Scientist: The target is a PIN domain-containing protein from Candidatus Lokiarchaeota archaeon: MIILDISSAIHILNGNESLKNVIDKFGADKFGITSPTIFELYHGIYKLRYLKRKIPELNFENLLEDLEDFIKQLHVFSLNERAANLGAKIHMELKGKRQEIDVFDCLIAAIIITNGFKQIITRNQKHFEKIKELVLYTF

The starting nanobody, numbered sequentially along its chain, is: QVQLQESGGGLVQAGGSLRLSCAVSGINLGIYHMYWYRQAPGKQRELVAIISSNGGIQYADSAKGRFTISRDNTKNTVYLQMDNLKPEDTAVYYCNALRIGGEYWGQGTQVTVSS

Modelled complex:
């Protein structure tokens, strides 16, 4: 199981590269996404609707449909109490070492680890490399 | 690099027709929702027409029955056919491509409809 973060999810959504081509390139059987990344993706759509340009209802509905279709192709891993606890621990341990990373990255890592996985595709190597339990694939 | 380039604008008499083109490079046209917008002087930019990635088409009320959006996958180009033009259609027309996390605009093409 290889996990997508916001950077890899956006790369697939915006590029000429299909999810199938990403799978073939990395040789993984299955791809997953975590609920913090899903939040960030929806948050971006709602920002366009309610704050930024306040896009028309049809444009907003089209983006929601695209995201729903993308997520349906992935295994979804949600934030639970065990992952929230581990994410808080990771965040504070790194902060104590003056190596603080974003809270959402800590939650993503914790969801991966508590589900027994280790592999992530990301452009945030500088952040995730500080979490030694993870195996990073970059693009 | 992603580029959207509009063309086909100009001066036309009321009741006339123009065909706008939006040539797209650097993205796969088939996965983007494509839009035509327009902006008249002193007014807000407004939606004119939509062609979604799955081929669904919709129009603003001001465009219904007069304008037709289409695309040509072999040329990676989106079109806006504008018929029975009115002075109120005078504006800069913009092409827009939208996907989650990716939005691109053309520089616009001027349409002027004289009475």
């Amino acid at each position: 199981m290889i996990i997508l973060d916001i950077s890899s999810a956006i790369h697939i959504l915006n590029g000429n590269e299909s999810l199938k081509n990403v799978i073939d390139k990395f040789g993984a059987d299955k791809f997953g996404i975590t609920s913090p990344t899903i939040f960030e993706l929806y948050h971006g759509i709602y920002k366009l609707r309610y704050l930024k340009r306040k896009i028309p209802e049809l444009n907003f509905e089209n983006l929601l449909e695209d995201l729903e279709d993308f997520i349906k192709q992935l295994h979804v891993f949600s934030l639970n109490e065990r992952a929230a606890n581990l994410g808080a621990k990771i965040h504070m341990e790194l902060k104590g070492k003056r190596q603080e990373i974003d809270v959402f990255d800590c939650l993503i890592a914790a969801i991966i680890i508590t589900n027994g996985f280790k592999q992530i595709i990301t452009r945030n190597q500088k952040h995730f490399e500080k979490i030694k339990e993870l195996v990073l694939y970059t693009f | 690099q992603v580029q959207l380039q509009e063309s086909g604008g100009g001066l036309v008499q009321a009741g006339g027709s123009l065909r706008l083109s939006c040539a797209v490079s650097g993205i796969n046209l088939g996965i983007y929702h494509m839009y035509w917008y327009r902006q008249a002087p002193g007014k807000q930019r407004e939606l004119v027409a939509i062609i979604s990635s799955n081929g669904g088409i919709q129009y603003a009320d001001s465009a219904k029955g007069r304008f037709t959006i289409s695309r040509d996958n072999t040329k990676n180009t989106v079109y806006l056919q504008m018929d029975n033009l009115k002075p109120e259609d005078t504006a800069v027309y913009y092409c827009n491509a939208l996907r989650i996390g990716g939005e691109y605009w053309g520089q616009g093409t001027q349409v002027t409809v004289s009475s």

All structures and binding effects here are computed, not measured.

What happens with binder isoleucine 100 to valine and glutamate 103 to threonine, both in CDR3?

Colleague: Predicted affinity falls, and the parent sequence stays. In the parent, Ile100 lies against target Leu13, Ile45, Leu63, Asp66 and Leu67, while Glu103 forms a salt bridge with target Arg53. The variant has no reliable pose, but smaller valine may underfill that largely hydrophobic patch, and threonine lacks the charge.

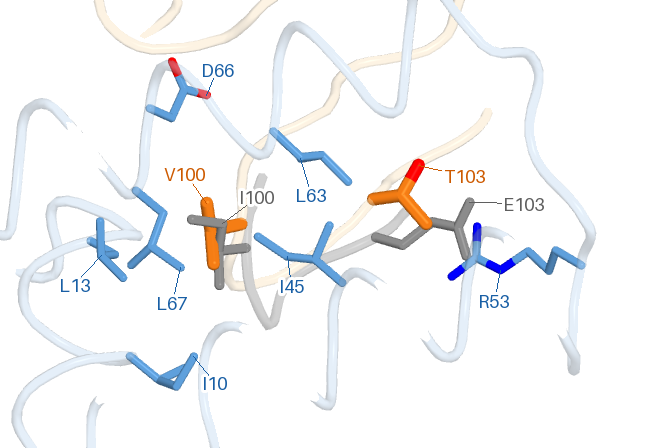
Isoleucine 100 to valine and glutamate 103 to threonine near target Leu13, Ile45 and Arg53, with old side chains gray, new ones orange and target residues blue. In every panel, a dashed line is a polar contact in that particular model; the description keeps to bonds found in a majority of the models.

Scientist: And tyrosine 32 to proline with histidine 33 to arginine, in CDR1?

Colleague: This is predicted to bind worse, so neither is kept. The parent's Tyr32 hydrogen-bonds to the backbone of target Asn14, and His33 to target Asp66. Proline cannot make tyrosine's bond and may distort the loop, though the variant's placement is too uncertain to tell.

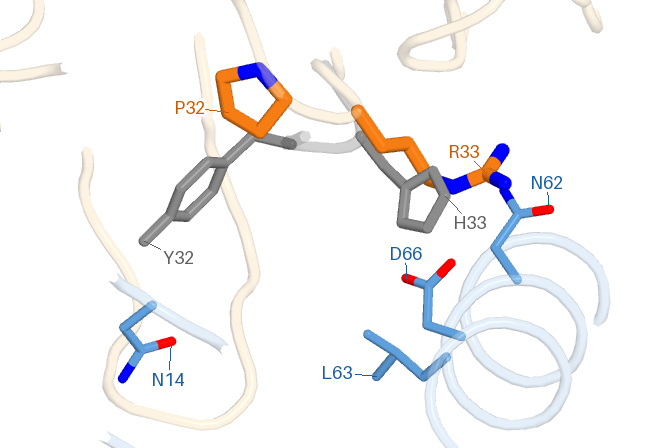
Tyrosine 32 to proline and histidine 33 to arginine, overlaid on the parent's pose near target Asn14 and Asp66.

Scientist: What about leucine 98 to valine and arginine 99 to histidine, in CDR3?

Colleague: The modelled interaction gets weaker, and the parent stands. Its Leu98 touches target Leu63, while Arg99 bonds to the target's Leu13 backbone and pairs with Asp66. Shorter side chains may not reach these partners, but no dependable pose shows it.

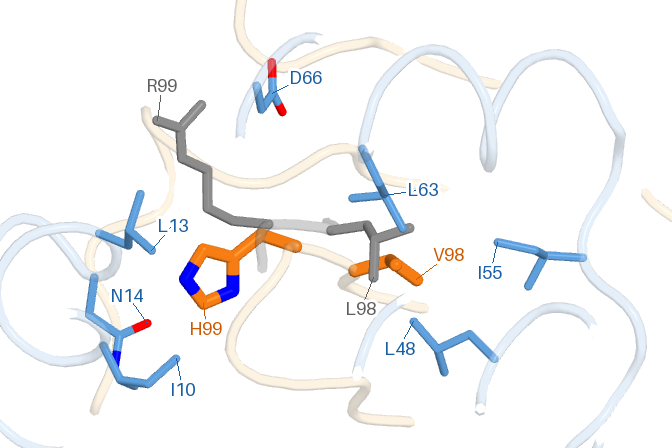
Leucine 98 to valine and arginine 99 to histidine near target Leu13, Leu63 and Asp66.

Scientist: Suppose we take histidine 33 to lysine and glutamate 103 to aspartate?

Colleague: The pair is expected to reduce affinity and is dropped. It alters the residues bonding to target Asp66 and Arg53. Both new charges look suitable, and with the binding geometry unresolved, contacts don't explain the loss.

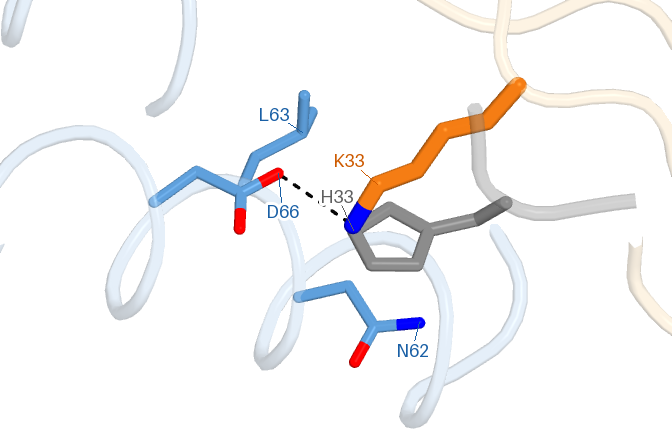
Histidine 33 to lysine near target Asn62 and Asp66.

Scientist: And histidine 33 to arginine with glutamate 103 to aspartate?

Colleague: Predicted affinity rises, making this the parent sequence. Arg33 keeps histidine's contact with target Asn62 and turns the hydrogen bond to Asp66 into a salt bridge. Asp103 gives up target Arg53 and only grazes Ile55 and Asn59, while binder Tyr35 and Leu47 gain contact with target Leu58.

Only position 33 differs from the lysine variant, so arginine is favored over lysine, perhaps because its broad guanidinium group pairs better with a carboxylate. The earlier loss with Arg33 may therefore reflect Pro32.

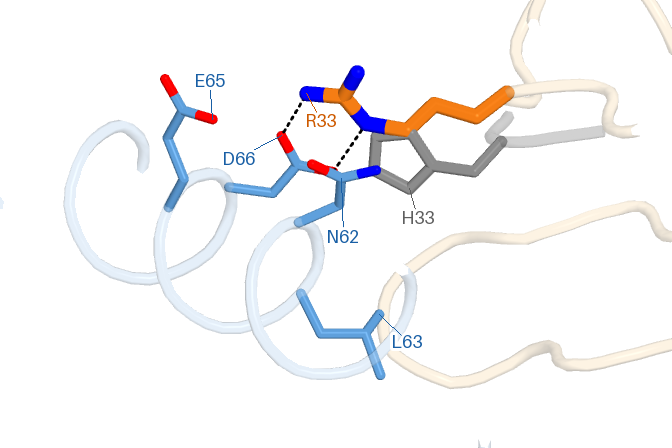
Histidine 33 to arginine near target Asn62, Glu65 and Asp66.

Scientist: How about isoleucine 31 to threonine in CDR1, with isoleucine 100 to phenylalanine?

Colleague: This is predicted to stabilize the complex, and both carry forward. Position 31 loses steady contact with target Asn14 and Gly15. Position 100 keeps target Leu13 and trades Asp66 and Leu67 for Leu41 and Ile45. The larger ring plausibly fills the hydrophobic patch better, although neither substitution is tested alone.

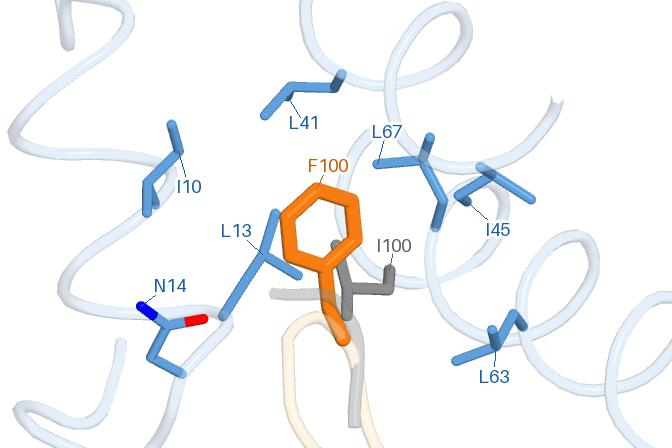
Isoleucine 100 to phenylalanine near target Leu13, Leu41 and Ile45.

Scientist: Next, arginine 99 to glycine and phenylalanine 100 to methionine?

Colleague: Predicted affinity falls sharply, so the parent is unchanged. Gly99 loses arginine's hydrogen bonds to the target backbone at Ile12 and Leu13, and may loosen the loop. Met100 keeps the ring's partners and adds target Leu63 and Leu67, so wider contact need not mean a better design.

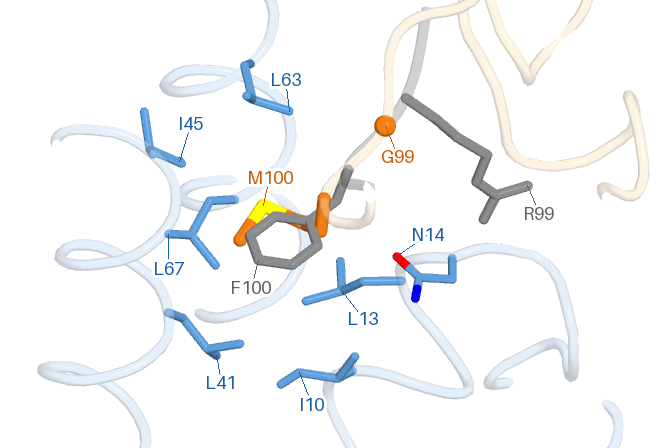
Arginine 99 to glycine and phenylalanine 100 to methionine near target Leu13, Leu41 and Leu63.

Scientist: What of arginine 99 to proline and phenylalanine 100 to leucine?

Colleague: That is predicted to bind much worse and is set aside. No trustworthy pose emerges. Proline cannot donate arginine's hydrogen bonds and constrains the backbone, while leucine offers target Leu13, Leu41 and Ile45 less surface. Either could matter.

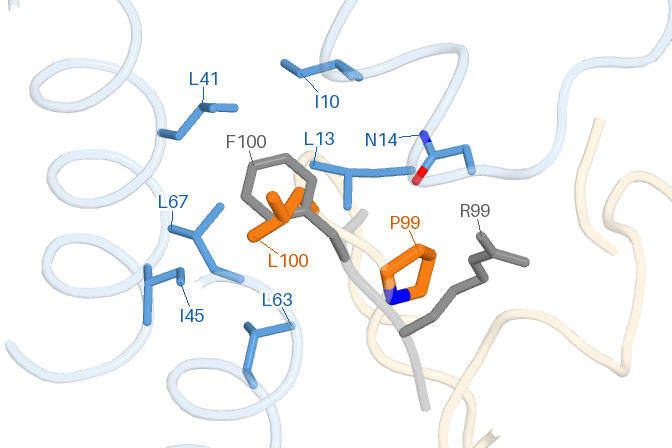
Arginine 99 to proline and phenylalanine 100 to leucine near target Leu13, Asn14 and Ile45.

Scientist: And arginine 99 to glutamine with phenylalanine 100 to isoleucine?

Colleague: The modelled interaction weakens, and we keep the parent. Gln99 touches target Asn14 but lacks the bonds to the target backbone. Ile100 retains target Leu13 and Ile45 and swaps Leu41 for Leu67. A preference for the ring would fit, but the two effects are entangled.

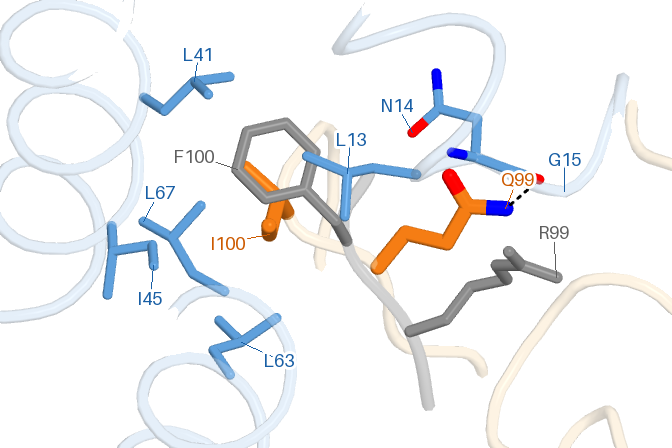
Arginine 99 to glutamine and phenylalanine 100 to isoleucine near target Leu13, Asn14 and Leu67.

Scientist: What about tyrosine 35 to asparagine in CDR1 and asparagine 96 to threonine in CDR3?

Colleague: They are predicted to destabilize the complex severely, so both are discarded. The parent's Tyr35 rests on target Leu58 and Asn59 and hydrogen-bonds to Asn62, while binder Asn96 bonds to target Asn59. The variant cannot be placed reliably. Its side chains are still polar but may be too short for this network.

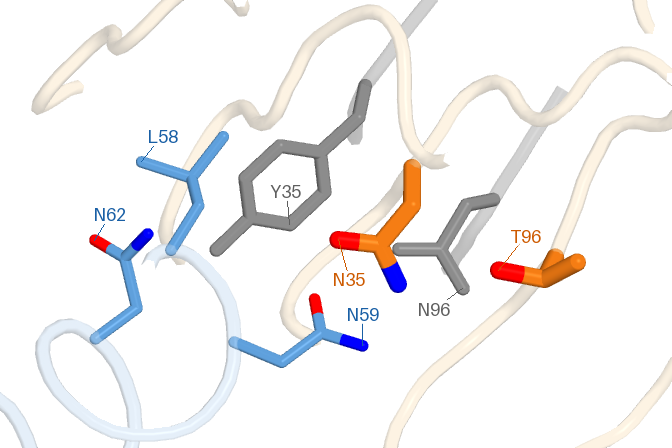
Tyrosine 35 to asparagine and asparagine 96 to threonine near target Leu58, Asn59 and Asn62.

Scientist: Then arginine 33 to tyrosine and arginine 99 to tyrosine?

Colleague: Expected affinity drops steeply, leaving the parent in place. The pose is uncertain, but neutral Tyr33 cannot form the salt bridge to target Asp66, and a ring at 99 may fit poorly beside target Asn14 and Gly15.

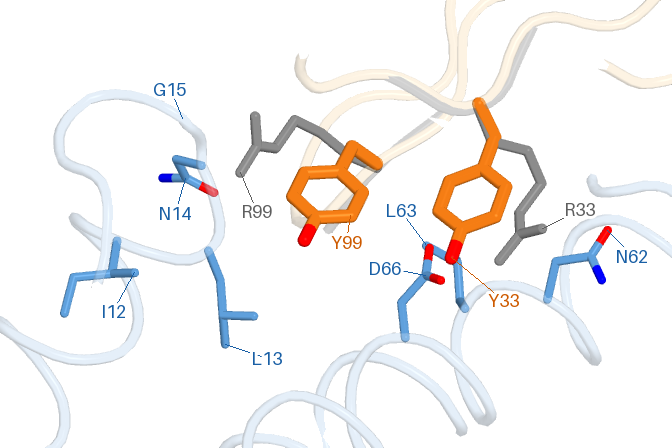
Arginine 33 to tyrosine and arginine 99 to tyrosine, overlaid on the parent's pose near target Asn14 and Asp66.

Scientist: How do arginine 99 to asparagine and glycine 101 to aspartate fare, in CDR3?

Colleague: They are expected to enhance affinity, and this becomes the parent sequence. Asn99 gives up arginine's bonds to the target backbone but still touches target Asn14. Where glycine only brushed Asn14, Asp101 hydrogen-bonds to it. Binder Phe100 adds a backbone hydrogen bond to the same residue and gains target Leu63 and Asp66. Together the substitutions seem to reseat the loop around Asn14, making Arg99 dispensable.

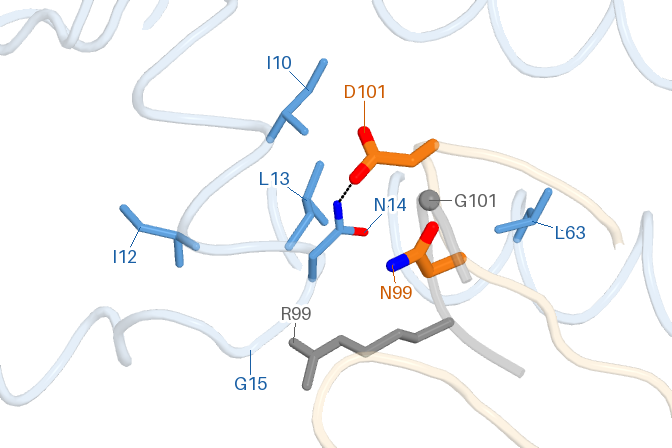
Arginine 99 to asparagine and glycine 101 to aspartate near target Leu13 and Asn14.

Scientist: Now phenylalanine 100 to valine and aspartate 103 to threonine?

Colleague: The modelled interaction gets much weaker, so the parent holds. Val100 keeps the backbone bond to target Asn14 but loses the packing against Leu13, Ile45, Leu63, Asp66 and Leu67. Thr103 meets target Ili55's side of the site, which aspartate only skimmed. The emptied hydrophobic patch is the likelier cause, though Thr103 accompanies both valine variants.

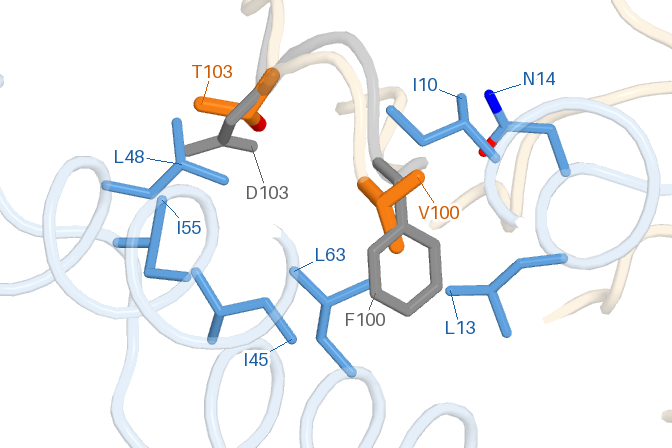
Phenylalanine 100 to valine and aspartate 103 to threonine near target Leu13, Ile45 and Ile55.

Scientist: And asparagine 99 to arginine with aspartate 101 to asparagine?

Colleague: This variant is predicted to bind worse and isn't adopted. Arg99 hydrogen-bonds to the target backbone from Ile12 to Asn14, but Asn101 bonds to Asn14 through its own backbone, in place of aspartate's bond. Binder Phe100 shifts toward target Ile10 and Leu41, away from Leu63, Asp66 and Leu67. Arginine's bonds apparently don't make up for these changes.

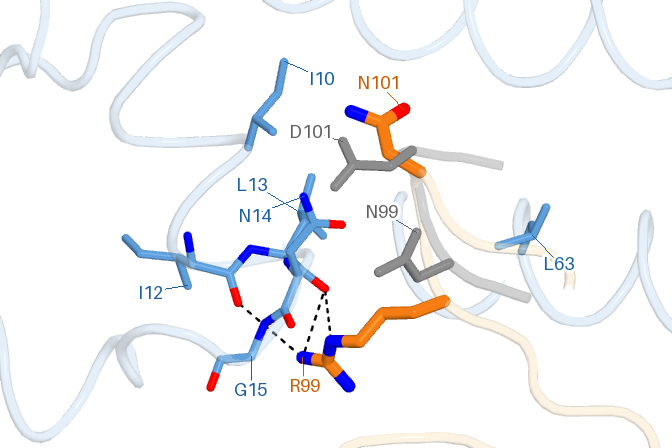
Asparagine 99 to arginine and aspartate 101 to asparagine near target Ile12, Leu13 and Asn14.

Scientist: What about tyrosine 35 to histidine and aspartate 101 to tyrosine?

Colleague: Predicted affinity falls a long way, and neither is retained. No convincing pose is found. Histidine may fall short of target Asn62, which Tyr35 bonds to, and bulky Tyr101 may crowd target Asn14.

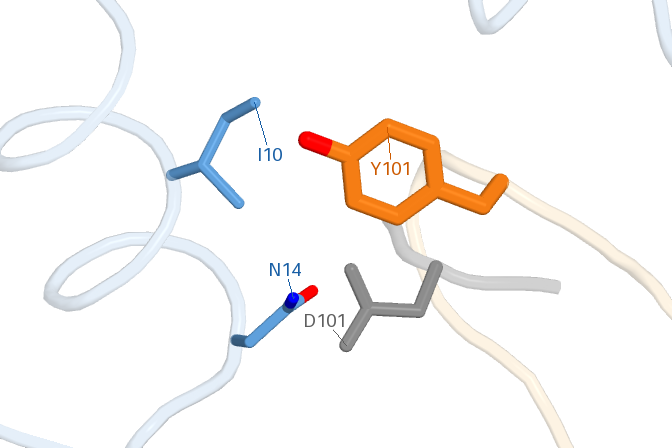
Aspartate 101 to tyrosine near target Ile10 and Asn14.

Scientist: Which design comes out best overall?

Colleague: The one carrying Thr31, Arg33, Asn99, Phe100, Asp101 and Asp103. It is predicted to bind far better than the start, with moderate confidence in its interface.

Its sequence is: QVQLQESGGGLVQAGGSLRLSCAVSGINLGTYRMYWYRQAPGKQRELVAIISSNGGIQYADSAKGRFTISRDNTKNTVYLQMDNLKPEDTAVYYCNALNFDGDYWGQGTQVTVSS

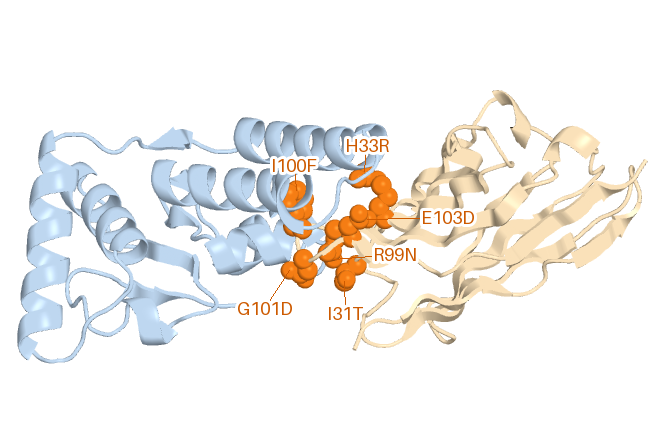
The whole final complex, with the target pale blue, the binder pale orange and side chains that differ from the start as orange spheres.

Scientist: So what does this target want from a binder?

Colleague: The predictions favor a large hydrophobic side chain at binder position 100, here phenylalanine, against target Leu13, Ile45, Leu63 and Leu67, with binder Leu98 alongside. Around it they favor compact polar residues, Asn99 and Asp101, engaging target Asn14, and arginine at 33 pairing with target Asp66. Binder Tyr35 supplies a hydrogen bond to target Asn62, and binder Tyr37 and Asn96 to target Asn59. Framework Leu47 and Trp105 cover target Leu58 and Pro56, while the salt bridge to target Arg53 appears expendable.

They disfavor valine at 100, lysine or tyrosine at 33, proline at 32 or 99, smaller residues at 35 and tyrosine at 99 or 101. Because the substitutions come in pairs, most of these preferences remain inferences about combinations.